The target was a bacterial DUF3768 domain-containing protein.

Target sequence: MTKRNTKLIAQQNDLFRQNYGDTNAQKETGIQGQYCITPGISEMPILEQFKITMAVRNFNNFNKDNDPYGEHDMGSFKHNAESIFWKIDCYDLNYEYGSEDPSDLSKTRRVLTVMCAHEY

Starting nanobody (VHH), numbered sequentially: QVQLQESGGGLVQAGGSLRLSCAASGRGVHFRNVAWFRQTPGKEREFVAAINELRGTRLYADSVKGRLTISRGNAKNTVSLQMNVLKPDDTAVYYCAALILHGKVPQLYWGQGTQVTVSS

Modelled complex:
């Protein structure tokens, strides 16, 4: 029986987010997945989209209100006048069901989604 | 699954030229927008140039206007950055960043970078 390892999950989520969009980092760390954006983000001017990804990479404002379980799997920030939300979901290898154990990289694929807060 | 790879960097004398290439691989991937950024040690990545693949619209940073040209590459899912009249100040790691459609899902990816060094 494998207990949920919250500290390891948070470390893996941090690495996945801090390496946003970097497929070589996925190979090096073994933390694999996809980096998706919603229509609200993708319809912005392209420079704003890339600035938002850099802000997601640099996010470090976790606290008990926004991260009550300590897994570093969601956050929000302001970009210009827009509230931006990001989240990481952990799936099985086929992206069909939730991962049995997010910290087990052999069974887990991550999806980080960036969206406008109103799309949440 | 999706991979972005830059190529074409190297050492060149001031006044010289280089042609950088960015290629996406992976099944069902298509560029929608591609941008080049560059980074010197200790500084944040700065915008260089971008192209919208659908409209062909191009955007350049003021510091490179008239010297750099971003265009579609010769191969499928390839974008080029022609760099002319290079200056020592152009020395940096150049990163490709792309909005890619993977199927119908927009995703943002960054390449690993290619070094450009301009000697005086």

Every structure and effect described here came from computation, and none was measured.

## Variant 1: L59Q, L108M, Y109E

In the binder's CDR2, L59 touched target L47. In CDR3, L108 sat among target I37, Q49, F50 and T53, and Y109 lay against target G21 and T23. This variant was predicted to leave the binder far less able to bind. No reliable pose emerged, and the three edits could not be judged separately.

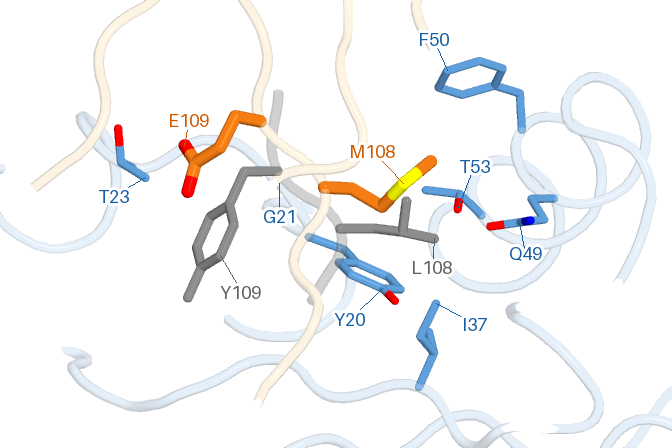
L108M and Y109E near target G21, T23, I37 and F50, with old side chains gray, new ones orange and target residues blue. Dashes in these pictures mark polar contacts in a single prediction; the text follows the consensus of the predictions, so the two can differ.

## Variant 2: N33M, A98D

N33 in CDR1 rested on target I46, while A98 in CDR3 grazed target F50. The pair seemed strongly unfavorable to predicted binding. The model could not place the binder with confidence. A charge beside an aromatic ring may have been costly, though N33M could also have contributed.

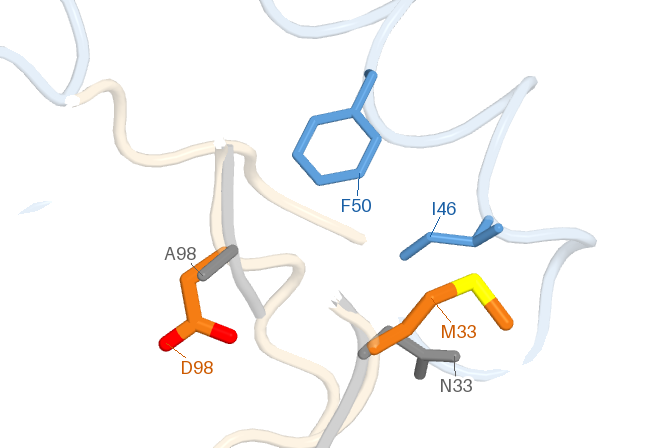
N33M and A98D overlaid on the earlier pose, with target I46 and F50.

## Variant 3: A98I

This edit enlarged the alanine at the edge of target F50. The result was a predicted affinity loss. The pose was again uncertain, suggesting little room here for a branched side chain, even a hydrophobic one.

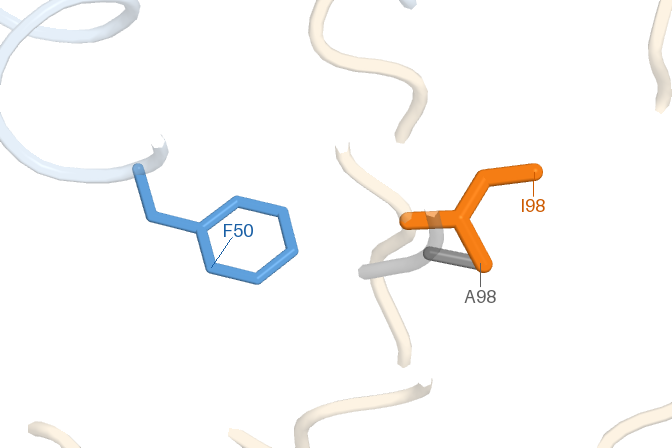
A98I overlaid on the earlier pose, with target F50.

## Variant 4: A35K, A98G

A35 in CDR1 leaned on target F50, which A98 only brushed. Together these edits tended to worsen modelled binding greatly. No dependable pose was found. Lysine may have put charge on a greasy surface, or glycine may have loosened the base of CDR3.

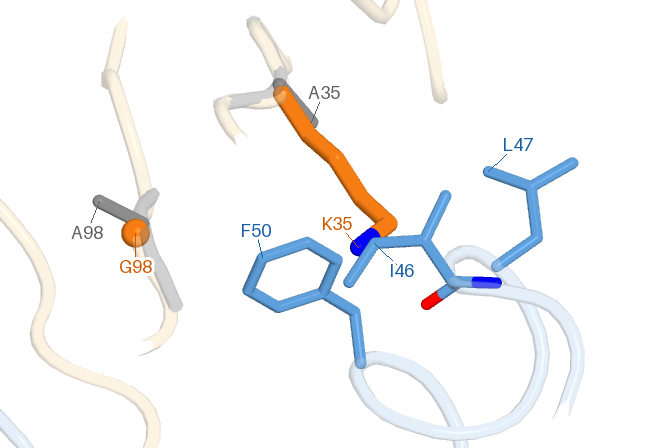
A35K and A98G overlaid on the earlier pose, with target I46, L47 and F50.

## Variant 5: Y109L

Y109 covered G21 and T23 in a target loop. With leucine there, predicted recognition was much improved, and this became the parent sequence. L109 kept G21 but gave up T23. Elsewhere, binder Q1 hydrogen-bonded to the target G33 backbone, binder Q3 met target N24, and binder W110 reached target R57. The smaller side chain perhaps let this edge settle closer.

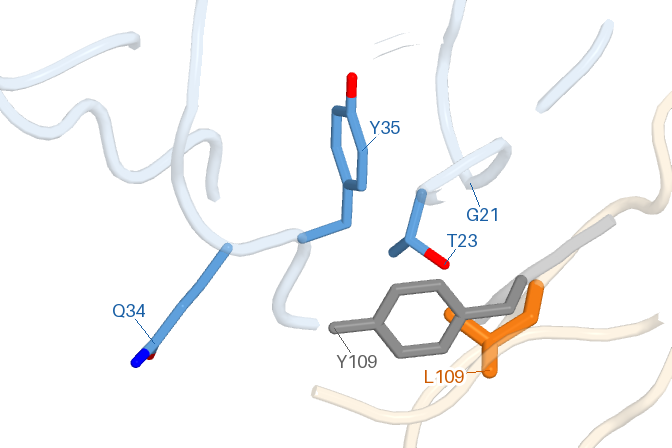
Y109L with target G21, T23, Q34 and Y35.

## Variant 6: L108T

L108 filled the space between target I37, Q49, F50 and T53. Following this edit, the target was expected to be bound far worse than by the parent sequence. The pose was unresolved. Threonine was probably too short and polar for this largely hydrophobic site.

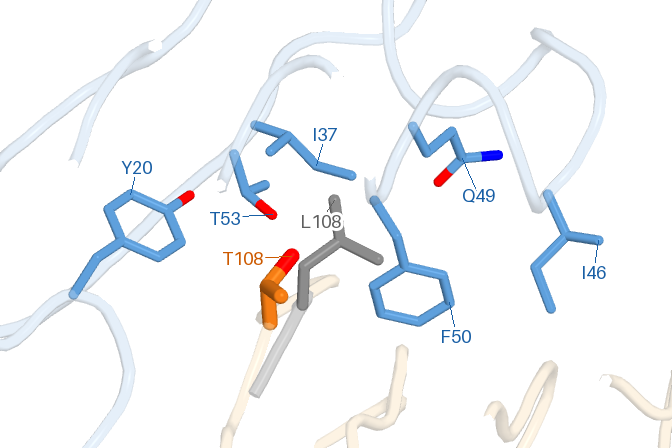
L108T with target I37, Q49, F50 and T53.

## Variant 7: L99Y, L108Q

L99 in CDR3 contacted target I46, near the site held by L108. The variant was predicted to be much less able to bind, and gave no trustworthy pose. Polarity at 108 was a plausible cause, as was extra bulk at 99.

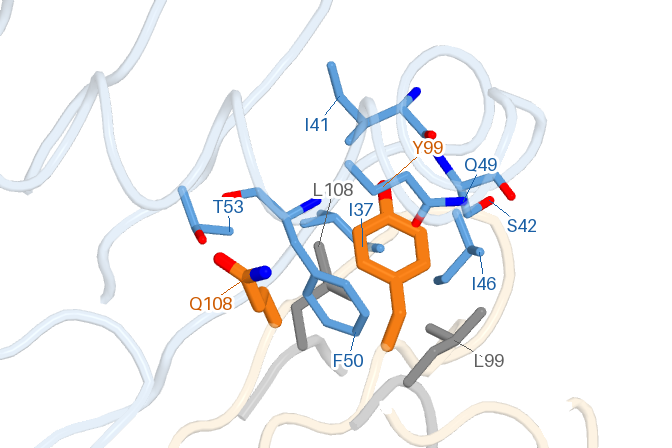
L99Y and L108Q overlaid on the earlier pose, with target I37, I46, Q49 and F50.

## Variant 8: N33V, L108F

N33 touched target I46, and L108 lay between target I37 and F50. These edits appeared highly unfavorable to computed binding. V33 kept I46, F108 added target Y20 and I46, and binder P106 made a backbone hydrogen bond with target I37. However, binder Q1 and Q3 lost their hold on target T23, G33 and N24. More contacts at 108 did not guarantee a better interface.

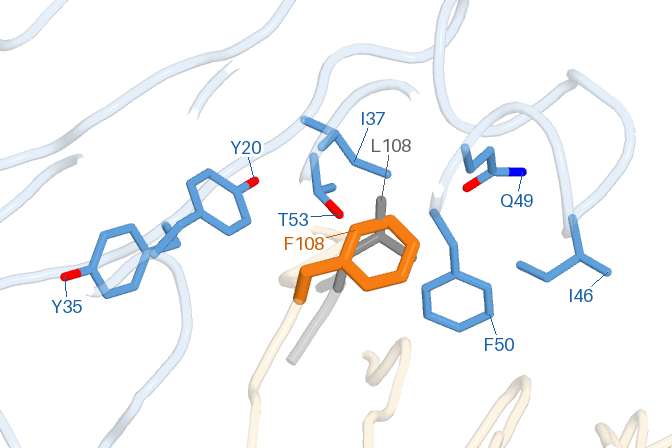
L108F with target Y20, I37, I46 and F50.

## Variant 9: N33R, P106Q, L108E

N33 met target I46, P106 in CDR3 skimmed target I37 and S42, and L108 occupied its usual site. The outcome was a large predicted affinity loss, without a credible pose. Two new charges beside hydrophobic target residues were the likeliest problem, though no edit was isolated.

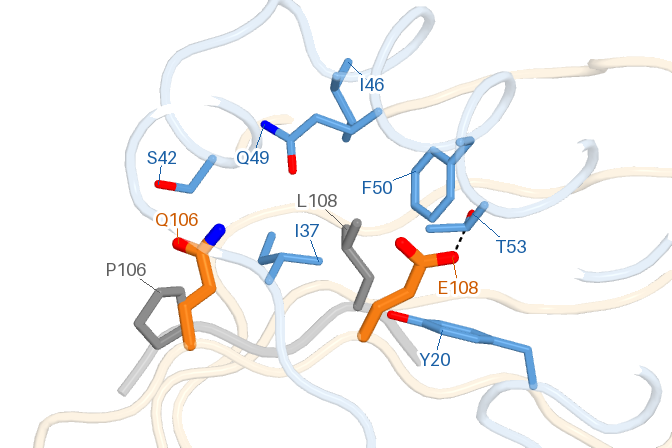
L108E and P106Q with target I37, S42, I46 and F50.

## Variant 10: R32K, L59R

R32 in CDR1 had no steady target partner, and L59 by now only grazed target L47. The pair tended to improve modelled binding and was carried into the parent sequence. Neither new side chain held a stable contact, so the contacts did not explain the gain.

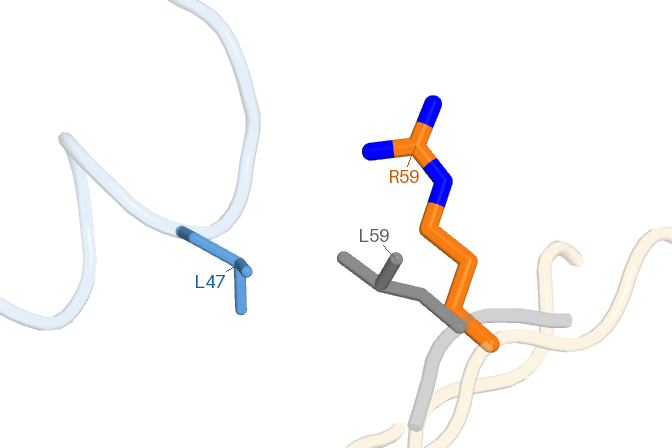
L59R with target L47.

## Variant 11: L108F

This time the leucine among target I37, Q49, F50 and T53 was changed alone. Predicted recognition was far poorer than in the parent sequence. F108 gained target Y20 and I46 but lost I37, and binder Q1 and Q3 again let go. The ring apparently fitted awkwardly with the surrounding loop as it stood.

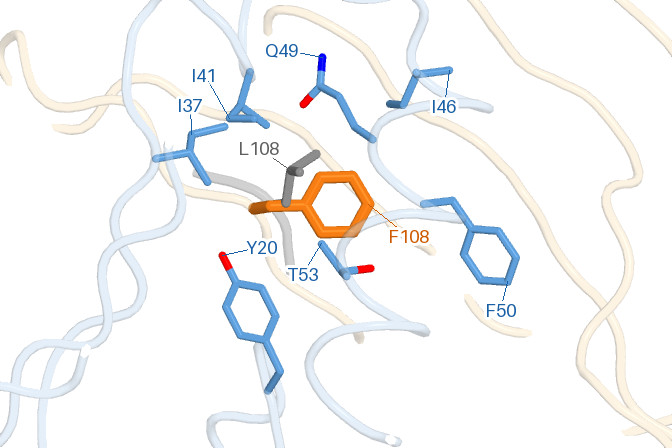
L108F with target Y20, I37, I46 and F50.

## Variant 12: L108F, L109M

L108 sat against target I37 and F50, and L109 against target G21. After these edits, the target was expected to be bound far worse. The pose became uncertain, so a flexible methionine next door evidently did not accommodate the ring.

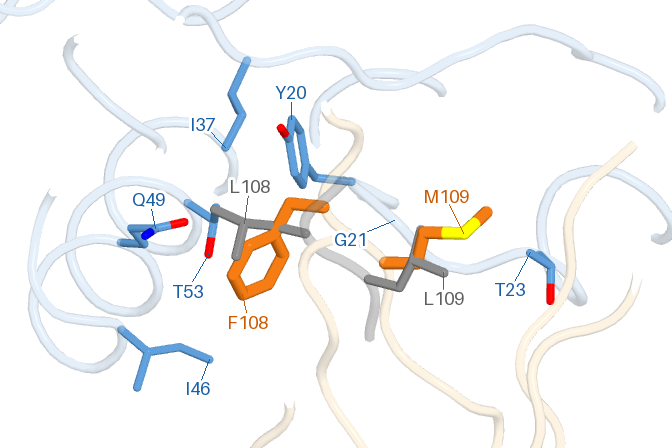
L108F and L109M with target Y20, G21, T23 and I37.

## Variant 13: L99F

L99 rested against target I46. The variant was predicted to leave the binder much less able to bind. No convincing pose formed. As with tyrosine earlier, an aromatic ring at 99 may have crowded the interface.

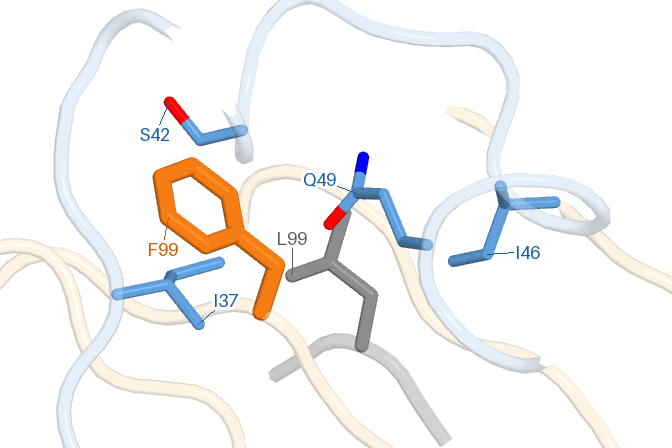
L99F with target I37, S42, I46 and Q49.

## Variant 14: L99F, L108D, L109P

These three leucines touched target I46, the site around target F50, and target G21, respectively. Replacing them seemed very unfavorable to predicted binding, and the binder could not be placed reliably. L99F had already been costly alone; a buried aspartate and a backbone-restricting proline probably did not help.

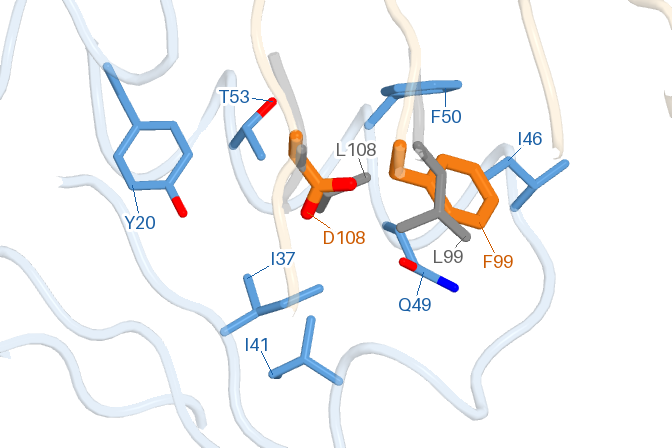
L108D and L99F overlaid on the earlier pose, with target I37, I46, Q49 and F50.

## Variant 15: L99T, P106H, L108F

L99 contacted target I46, P106 target S42, and L108 target I37, Q49, F50 and T53. The trio gave a large predicted affinity gain and became the parent sequence.

T99 touched target S42 and hydrogen-bonded to target Q49. H106 lay along target I37, P39 and S42, with a hydrogen bond to S42 and a backbone one to I37. F108 kept all of leucine's partners and added target I46. Binder K32 also bonded to target S42, and binder A35 moved from target F50 to I46.

Shrinking residue 99 may have made room for the ring while histidine secured the loop, but the credit belonged to the combination. The Q1 bond to target G33 and the Q3 contact with target N24 vanished here too, so their loss alone was unlikely to explain the earlier L108F results.

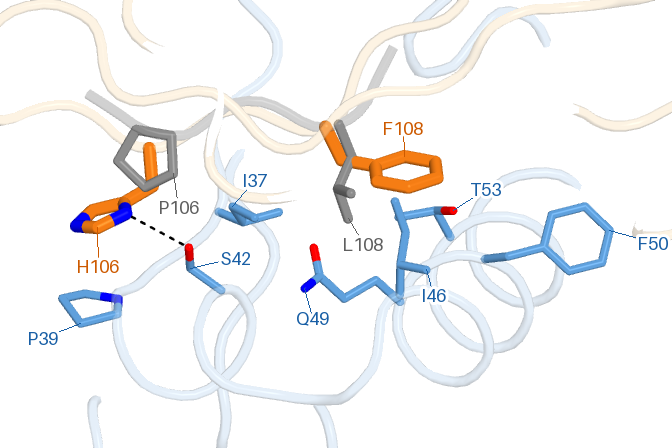
L108F and P106H with target I37, P39, S42, I46 and F50.

## Variant 16: V34M, R59V

V34 in CDR1 just reached target I46, and R59 just reached target L47. These edits tended to worsen computed binding. M34 remained marginal and V59 had no steady partner, leaving no clear explanation in the contacts.

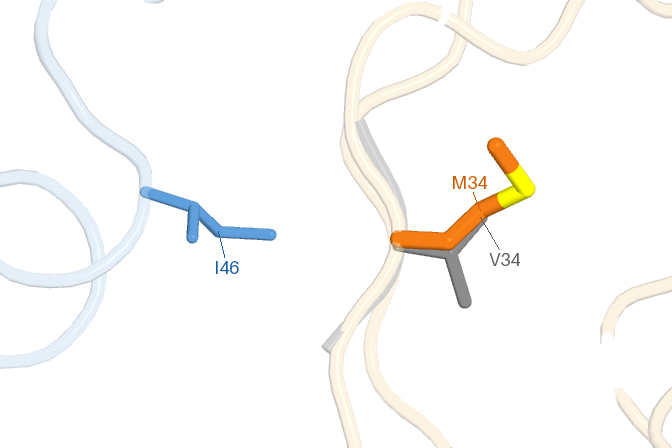
V34M with target I46.

## Variant 17: K32M, A50I, L109Y

K32 hydrogen-bonded to target S42, A50 in CDR2 brushed target I46, and L109 touched target G21 and Y35. Predicted recognition was far poorer than in the parent sequence. The pose shifted: M32 lost the bond, I50 met target F50, Y109 only skimmed target G21 and T23, and binder T99 left target S42. Added bulk may have displaced the binder, consistent with the earlier preference for leucine at 109.

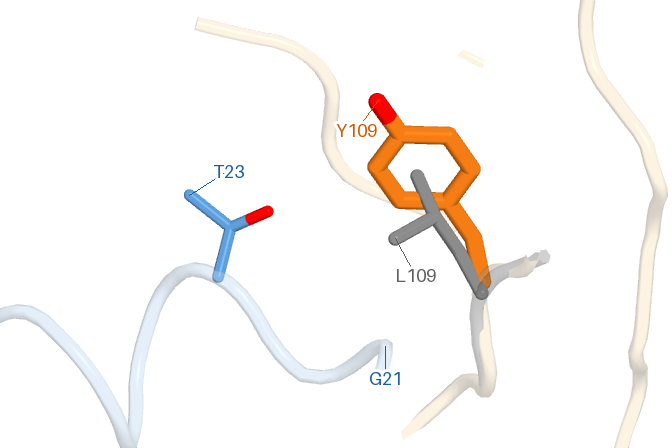
L109Y with target G21 and T23, the old binder overlaid on the new pose.

## Variant 18: R59F, H106Y

R59 grazed target L47, while H106 lay on target I37, P39 and S42. Following these edits, the target was expected to be bound worse. F59 found no steady partner. Y106 kept the packing and the backbone bond but not the hydrogen bond to S42. Binder Q107 also lost its bond to the target Y35 backbone, although binder F108 gained one. The missing S42 bond may have mattered, but R59F could share the blame.

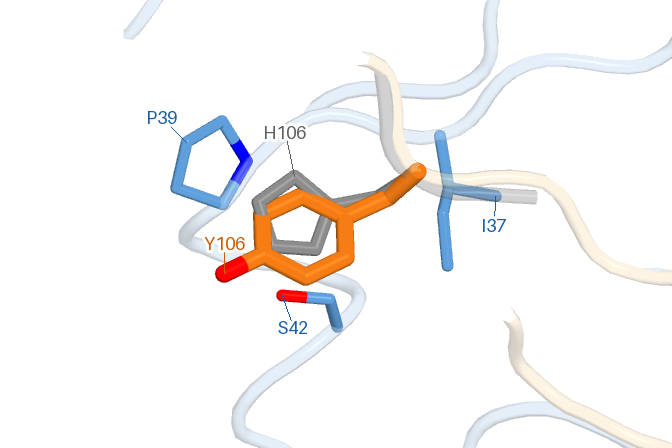
H106Y with target I37, P39 and S42.

## The final design

The best design was variant 15, carrying R32K, L59R, L99T, P106H, L108F and Y109L. It had a confidently modelled interface and was predicted to bind far better than the start.

Final sequence: QVQLQESGGGLVQAGGSLRLSCAASGRGVHFKNVAWFRQTPGKEREFVAAINELRGTRRYADSVKGRLTISRGNAKNTVSLQMNVLKPDDTAVYYCAATILHGKVHQFLWGQGTQVTVSS

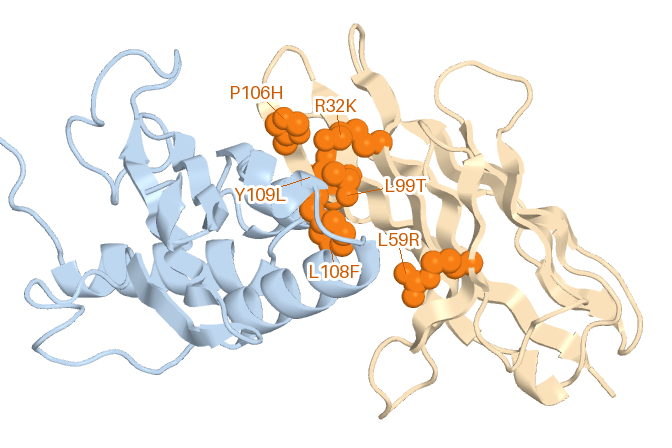
The final complex, with the target pale blue, the binder pale orange and side chains that differ from the start as orange spheres.

The predictions favored hydrophobic cover for target I37, I46, L47 and F50, supplied by binder residue 108 and framework residues F37, F47 and W110. Position 108 suited leucine, or phenylalanine when accompanied by T99 and H106. Those two offered polar partners to target Q49 and S42, while binder H106, Q107 and W110 bonded to the target backbone at I37, Y35 and G21. Leucine was preferred to tyrosine at 109, and K32 with R59 was favored as a pair.

The predictions argued against polar or charged residues at 108, aromatic rings at 99 and replacing A98. Charge at binder 33 or 35 also looked risky, although it was only tried alongside other edits.